The starting design was a 67-residue helical minibinder that laid its first helix against a CENP-V/GFA domain-containing protein from Sordariomycetes.

Target sequence: MASTSGSCVCKKVTYTYTGEPTTTAICHCRECQKLTGSAFTYNFFVPRENFEWTSGSPKSNSFIQESGMKVDYRFCPDCGTVLVKEGEADMLKPFYLVQVGTIDGNNIKKKPDTELWTSRKLEWIEPIEGVEQMVQFK

Starting binder sequence: DDEADFRNLFFYVRIQIIMALQKAEKAKDAKGKKKAKEARKMLAELREAKKKGDRKKMEKLLKKVLQ

Computed backbone of the complex, before any changes:
Amino acid sequence: MASTSGSCVCKKVTYTYTGEPTTTAICHCRECQKLTGSAFTYNFFVPRENFEWTSGSPKSNSFIQESGMKVDYRFCPDCGTVLVKEGEADMLKPFYLVQVGTIDGNNIKKKPDTELWTSRKLEWIEPIEGVEQMVQFK
Amino acid sequence: DDEADFRNLFFYVRIQIIMALQKAEKAKDAKGKKKAKEARKMLAELREAKKKGDRKKMEKLLKKVLQ
């Protein structure tokens, strides 16, 4: 199966994963906006057993998402790039939520299966046609 | 809340079926091919259940995939 690589801005922290993500989602929640300083996060749900860090040592921190769920994230301590998130909910535990912007290359053609937390979406962003819309996600 | 609960259920059931499909595709034998075909059928059934608002069908699919 194909291997995918990713890295932080300074390239000191890198990873690979194999196969396809189980699902893909944009998250519009406020915490994702603050975490990235952007409008939303784009997340590939990659089974943990398919993922490995290949260089560098990411640091970890956490926040409490609006729903009350603790979210851990791994970032490069040198440049600050957030590479993955991990959720404590049972349905999220099997996955690293790979931050799609950290994937190497520019051929990401897969659009999301779902938009999460559309209640927090910036009002000028239109819903993506044909994509599942969730006002909240718990 | 009923709508949010319904969409959360759909999201969760879909993940479970796709995980089963991906596991079956890794096996690359006759048993795996049969399980992959069943998982694809379950995805089609899930999609239809979502269109119809059929929460009970989605719960039935969840029980089946977790067996």

Every structure here was modelled, and every binding outcome is a prediction drawn from those models, not a measurement.

In the middle of helix 1, binder F11 sat among target F45, M91, T114, M134 and F137, while binder Y12, I15, I18 and M19 extended the nonpolar face. Polar contacts flanked it: binder R7 paired with target E132, R14 with target T23 and D113, Q22 with target E20 and T22, and K26 with target N50. From helix 2, binder K50 also reached target E132.

The first variant changed I18→D in helix 1, and its engagement with the target likely faded sharply. Isoleucine had rested against target T22; with aspartate, the binder could not be placed reliably. The cost of stripping water from a charged group may explain this.

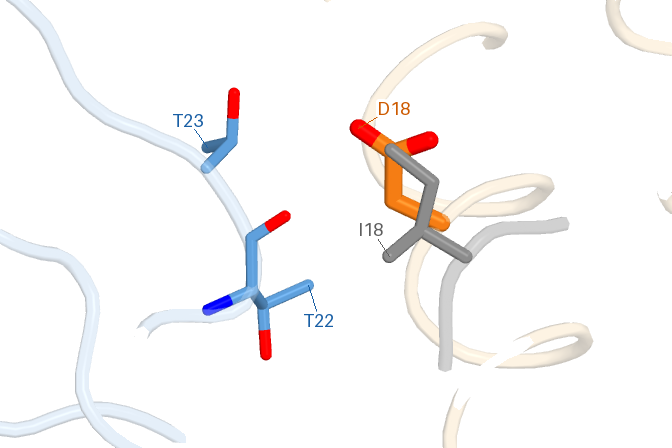
I18→D beside target T22 and T23, with the old side chain gray, the new one orange and target residues blue. The close-ups each come from a single predicted structure, whose polar contacts are dashed; some don't hold up in repeat predictions, and the text doesn't count them.

The combination F11→I, M19→L and K50→R was probably a worse binder than the start. Binder I11 touched only target E132 and M134, and R14 lost its links to target T23 and D113. L19 and R50 preserved their predecessors' contacts, so suspicion fell on the missing ring, although that change was not isolated.

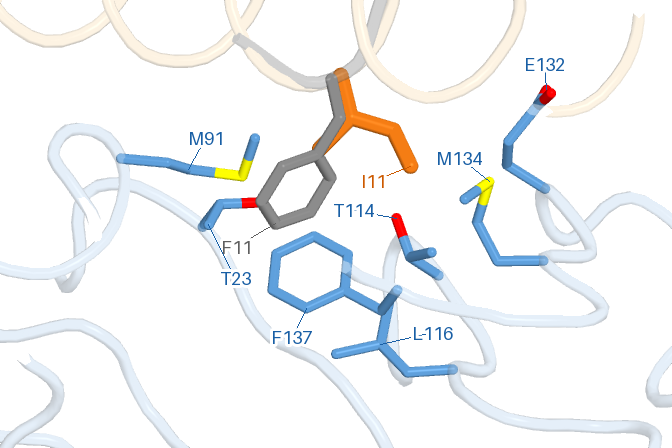
F11→I among target T23, M91, T114, L116, E132, M134 and F137.

The predicted outcome of R7→Y, I15→N and I18→N was a large loss of binding. Binder Y7 lacked arginine's bonds to target E132 and Q133, and N15 kept target F95 but left T23 and F45. N18 gained a hydrogen bond to the backbone of target T22. A polar amide plausibly suited the aromatic patch poorly, but any of the changes could have contributed.

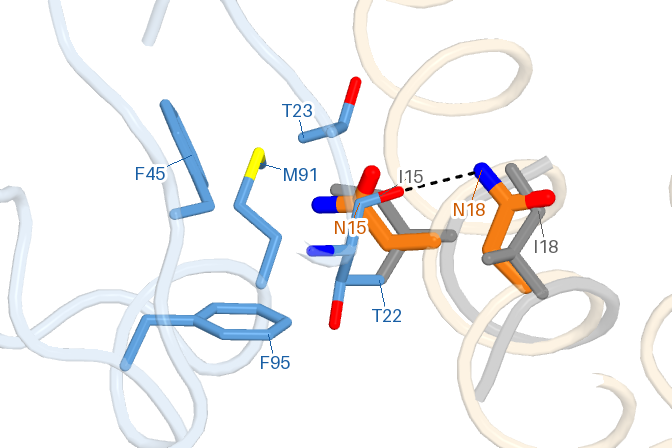
I15→N and I18→N near target T22, T23, F45, M91 and F95.

With R7→A alone, the binder was expected to bind about equally well. Alanine still touched target M134 but gave up the salt bridge to E132 and the hydrogen bond to Q133, while binder N8 found the backbone of target K138. Arginine's polar contacts thus seemed dispensable, perhaps because water competes well for such partners. The start remained the running best.

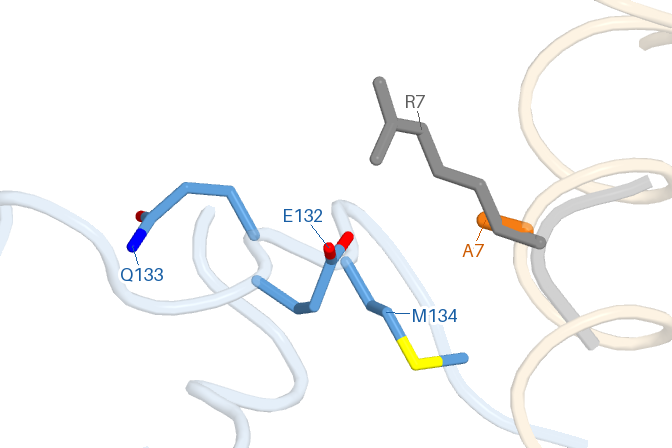
R7→A beside target E132, Q133 and M134.

The F11→Y variant's affinity probably sank below the running best. Tyrosine kept most of the ring's neighbours and added target L116, but both it and binder I15 lost contact with target F45. Since tyrosine differs only by a hydroxyl, this largely nonpolar pocket apparently had little tolerance for the extra length or polarity.

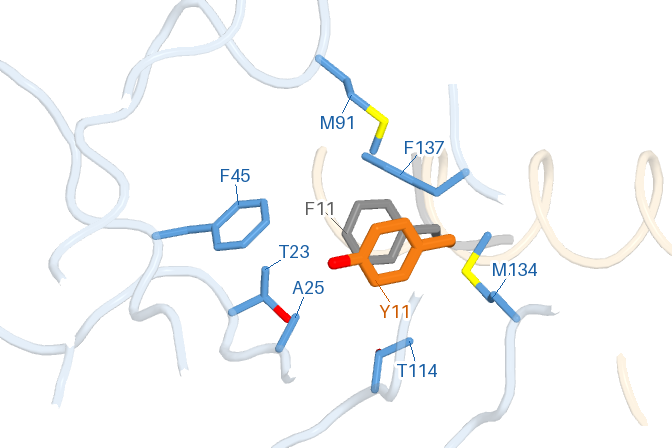
F11→Y among target T23, A25, F45, M91, T114, M134 and F137.

I15→L left the binder's predicted potency about where it had been. Leucine held on to target T23 and F95 and exchanged F45 for T22 and M91. A differently branched hydrophobic side chain of the same size seemed to serve equally well, and the change was not kept.

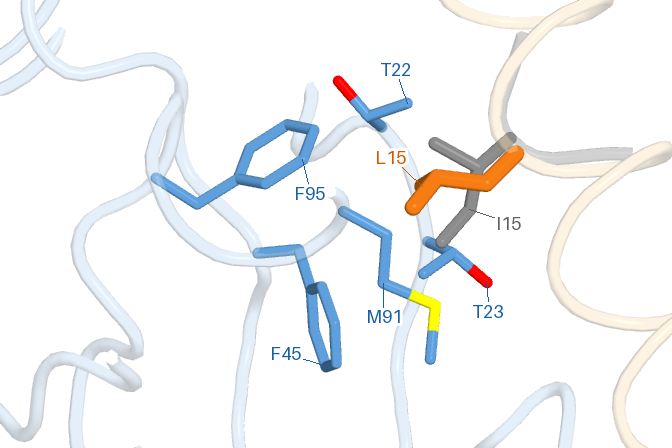
I15→L near target T22, T23, F45, M91 and F95.

With F11→L, I18→S and K50→H, engagement likely weakened. Binder L11 no longer reached target F45 or T114, whereas S18 still touched target T22. H50 let go of target E132, which paired with binder R47 instead, and binder R14 traded target T23 and D113 for T114. The result was consistent with a need for phenylalanine at position 11, without proving it.

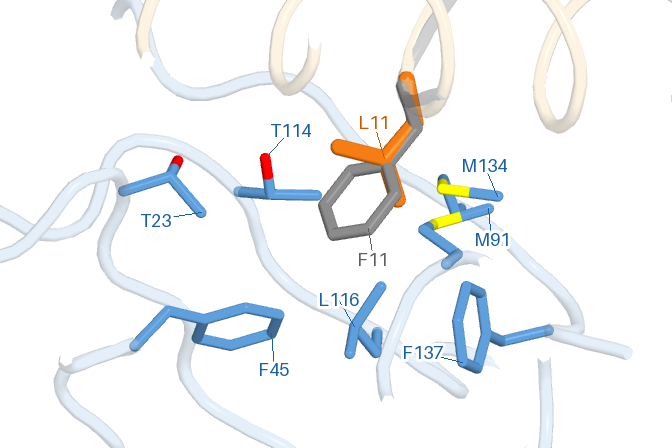
F11→L among target T23, F45, M91, T114, L116, M134 and F137.

R14→F, I15→K and I18→V together probably made a far worse binder. No dependable bound arrangement emerged, so the new contacts were unknown. The variant removed the arginine that had bonded to target T23 and D113 and put a charge where isoleucine had met target F45 and F95; either could have been costly.

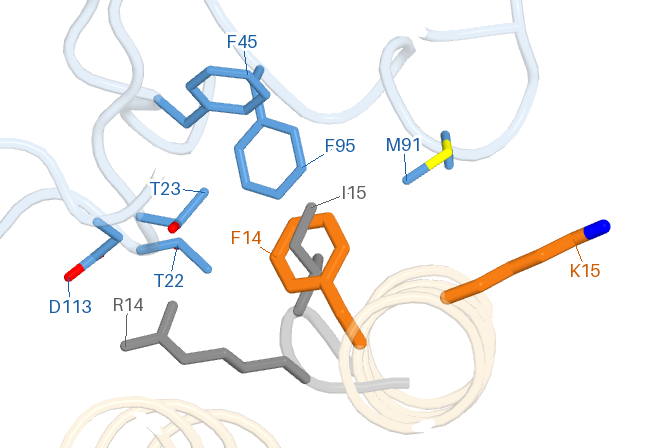
R14→F and I15→K near target T22, T23, F45, M91, F95 and D113.

The computed result of D1→E, N8→V and R14→E was a large drop in binding. Binder position 1, in a loop, had no lasting contact before or after. V8 settled against target M134, which asparagine had only grazed. E14 lost the bonds to target T23 and D113, and repulsion from that aspartate was a plausible, though unisolated, cause.

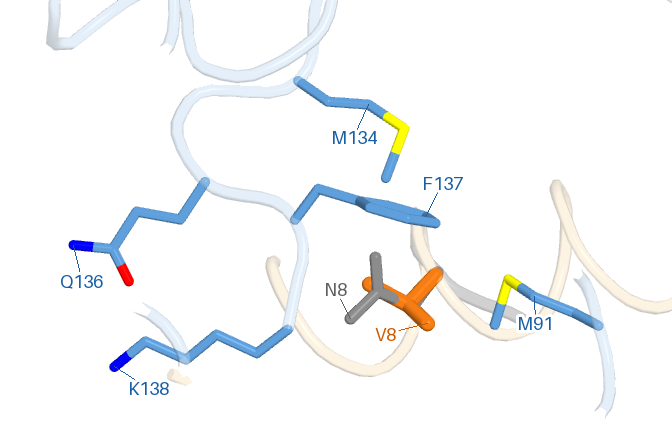
N8→V near target M91, M134, Q136, F137 and K138.

When Y12→E was made, the binder was predicted to bind about as well as before. Glutamate leaned on target M91 as tyrosine had, presumably through its methylene groups. Unlike position 18, this site accepted an acidic residue.

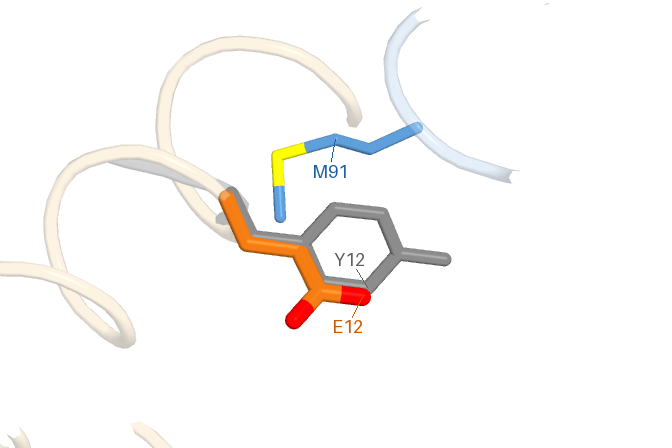
Y12→E beside target M91.

The Y12→F variant's affinity probably stayed level with the running best. The ring still met target M91 without its hydroxyl, again suggesting that this contact made few chemical demands. Neither of these changes at position 12 was carried forward.

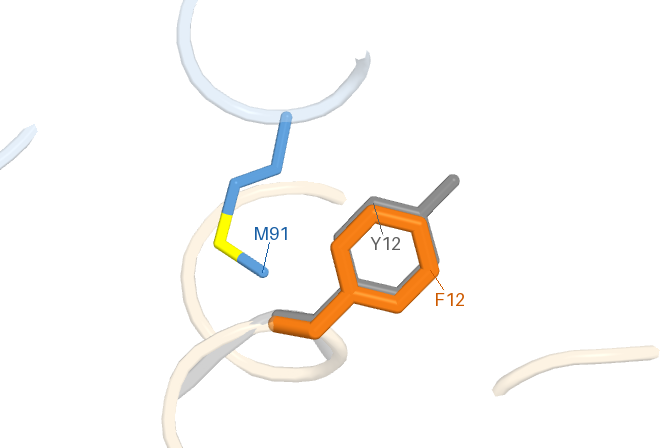
Y12→F beside target M91.

Q22→T rendered the binder much less potent in the prediction. Glutamine had lain against target T22 and hydrogen-bonded both to it and to the backbone of target E20. The binder's new threonine made no stable contact. Although also polar, it was probably too short to span the gap.

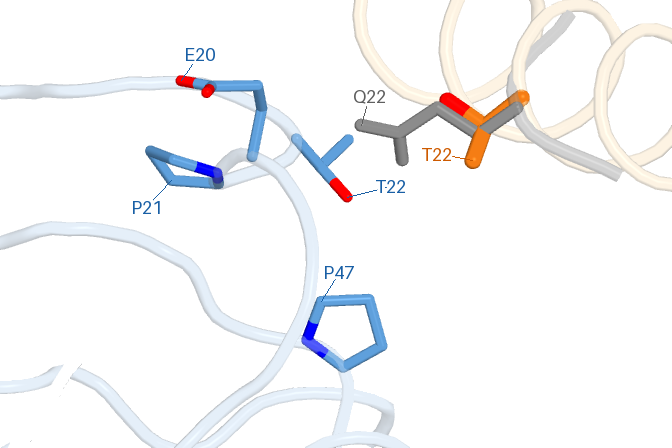
Binder Q22→T near target E20, P21, T22 and P47.

The A4→V variant's engagement with the target likely intensified. Near the beginning of helix 1, alanine had made no lasting contact, whereas valine reached target K138. Its neighbours joined in: binder D5 formed a salt bridge with target K138, and binder N8 hydrogen-bonded to the backbone of target Q136 and K138. The benefit may have come from securing this whole end of the helix. This variant became the running best.

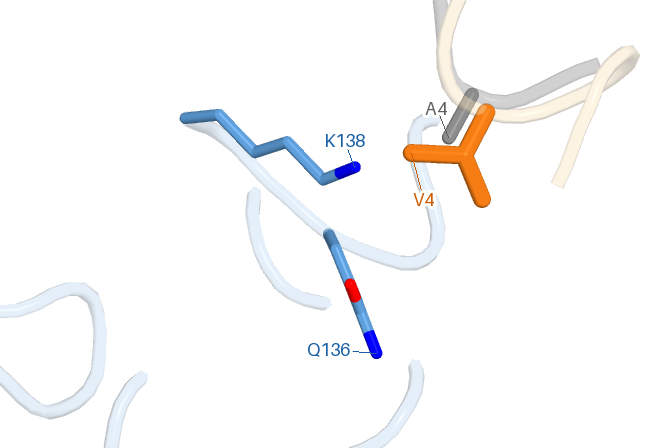
A4→V beside target Q136 and K138.

Adding Y12→H, I15→L and M19→L to that design probably gave a better binder. H12 kept target M91 and added F137 and a hydrogen bond to the K138 backbone. L15 exchanged target F45 for T22, L19 added target P47, and binder Q16 engaged target M91. Some contacts lapsed, including binder V4 with target K138 and binder F11 with target M91. Because I15→L had been neutral in the starting design, the other changes or their combination seemed the likelier source of the gain. All three joined V4 in the running best.

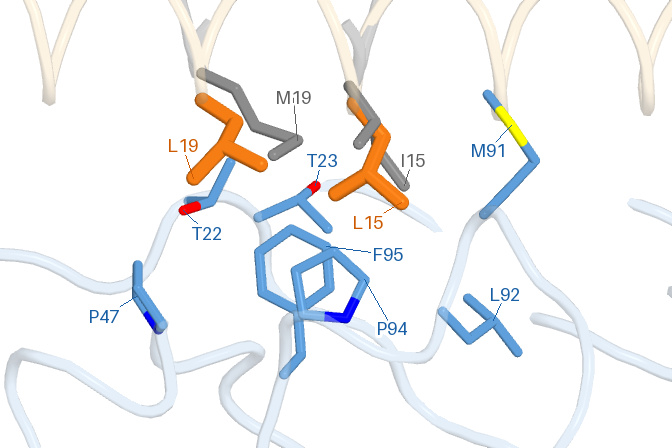
I15→L and M19→L near target T22, T23, P47, M91, L92, P94 and F95.

The predicted outcome of R7→Q was no real change in binding. Glutamine lost the salt bridge to target E132 but stayed against M134 and hydrogen-bonded to the backbone of Q133 and V135. As with alanine, a positive charge here appeared unnecessary. The running best retained R7.

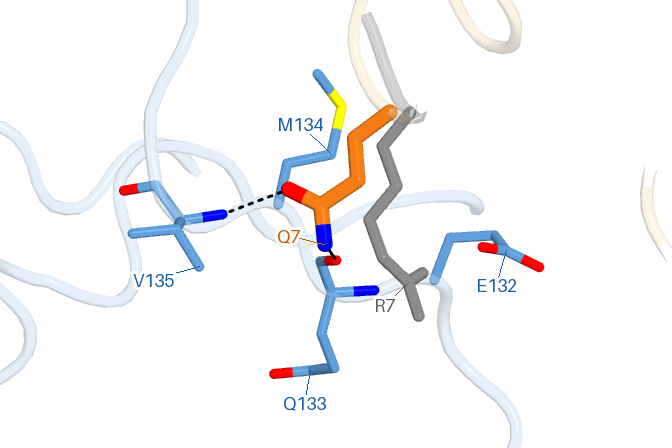
R7→Q beside target E132, Q133, M134 and V135.

With N8→E, H12→Y and L62→W, the binder was expected to bind worse. E8 lost target F137 and the backbone bond to Q136, and binder D5 lost its salt bridge to target K138. Y12 touched more of the target than histidine had, while W62, in helix 3, met target M91 as leucine had. Disruption of the polar network around binder position 8 was one possible explanation.

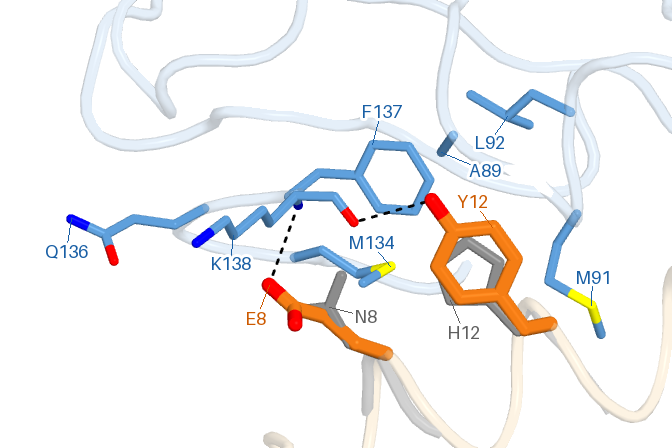
H12→Y and N8→E near target A89, M91, L92, M134, Q136, F137 and K138.

The affinity of the N8→W, F11→L and Q16→Y variant probably fell far below the running best. Binder W8 spread onto target M91 and L116 but lost the backbone bond to K138. L11 touched only target E132 and M134, and Y16 bonded to the backbone of target D90 in place of M91. Binder R14 also released target T23. Added bulk nearby apparently could not make up for these losses.

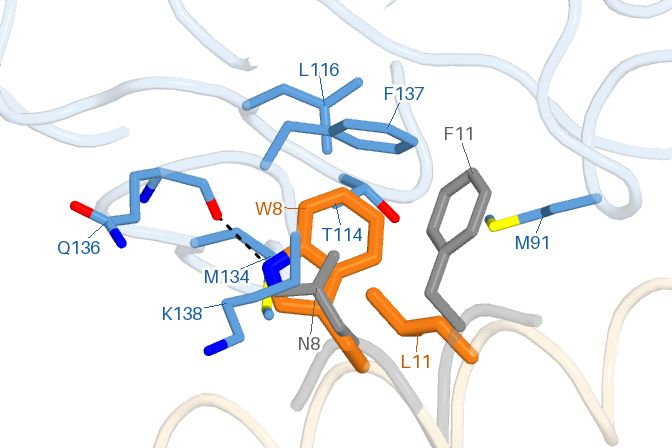
N8→W and F11→L among target M91, T114, L116, M134, Q136, F137 and K138.

Q22→A greatly reduced the binder's modelled potency. Alanine made none of glutamine's contacts with target E20 and T22, and binder L19 slipped from target P47. Together with the threonine result, this pointed to a need for both reach and hydrogen bonding at this position.

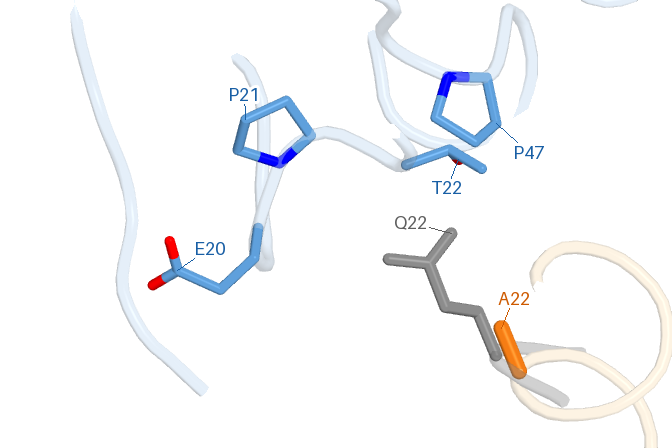
Binder Q22→A near target E20, P21, T22 and P47.

The M58→I variant's engagement likely remained steady. Neither side chain at this helix 3 position made sustained contact with the target, which probably explained the indifference. Binder H12 picked up target L92, but the change was not kept.

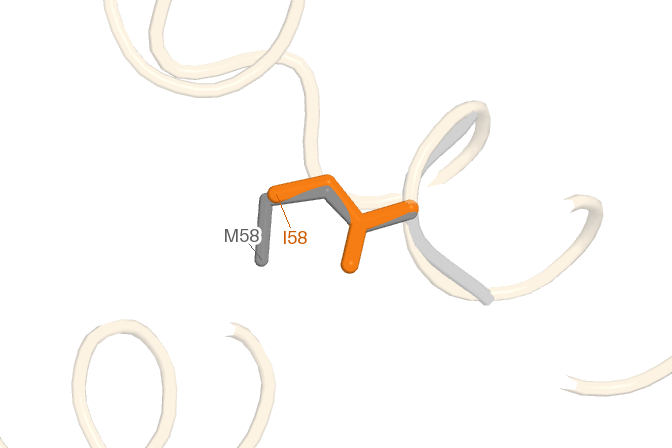
M58→I, with no target residue close enough to be drawn.

The best design overall carried A4→V, Y12→H, I15→L and M19→L. It was predicted to bind better than the start, with a confidently modelled interface.

Final binder sequence: DDEVDFRNLFFHVRLQIILALQKAEKAKDAKGKKKAKEARKMLAELREAKKKGDRKKMEKLLKKVLQ

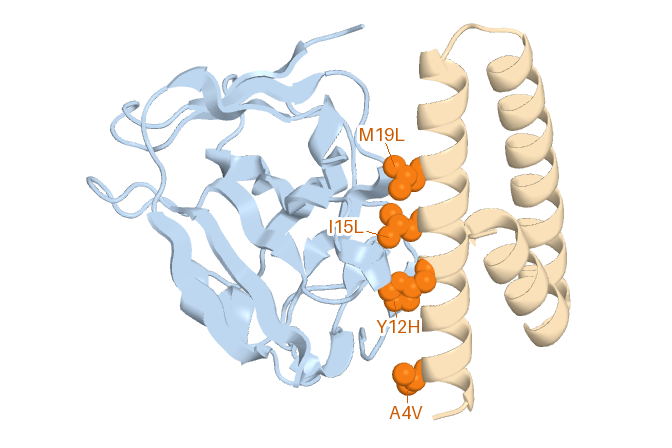
The final complex, with the target pale blue, the binder pale orange and side chains that differ from the start as orange spheres.

Taken together, the predictions favored a helix with a hydrophobic centre and polar anchors at both ends. At the centre, they preferred phenylalanine at binder position 11, against target F45, M134 and F137, supported by isoleucine or leucine at 15, isoleucine at 18 and a nonpolar residue such as leucine at 19. Binder Q22 was the clearest polar requirement, and R14 seemed worth keeping, although it was only replaced alongside other changes. At the other end, the favored arrangement had valine at 4, with binder D5, N8 and H12 holding the target's Q136 to K138 loop.

Binder positions 7, 12 and 58 tolerated substitution. The predictions disfavored shortening Q22, adding a hydroxyl to F11 or placing aspartate at 18, as well as combinations that shrank F11, replaced N8 or R14, or put a polar or charged side chain at 15.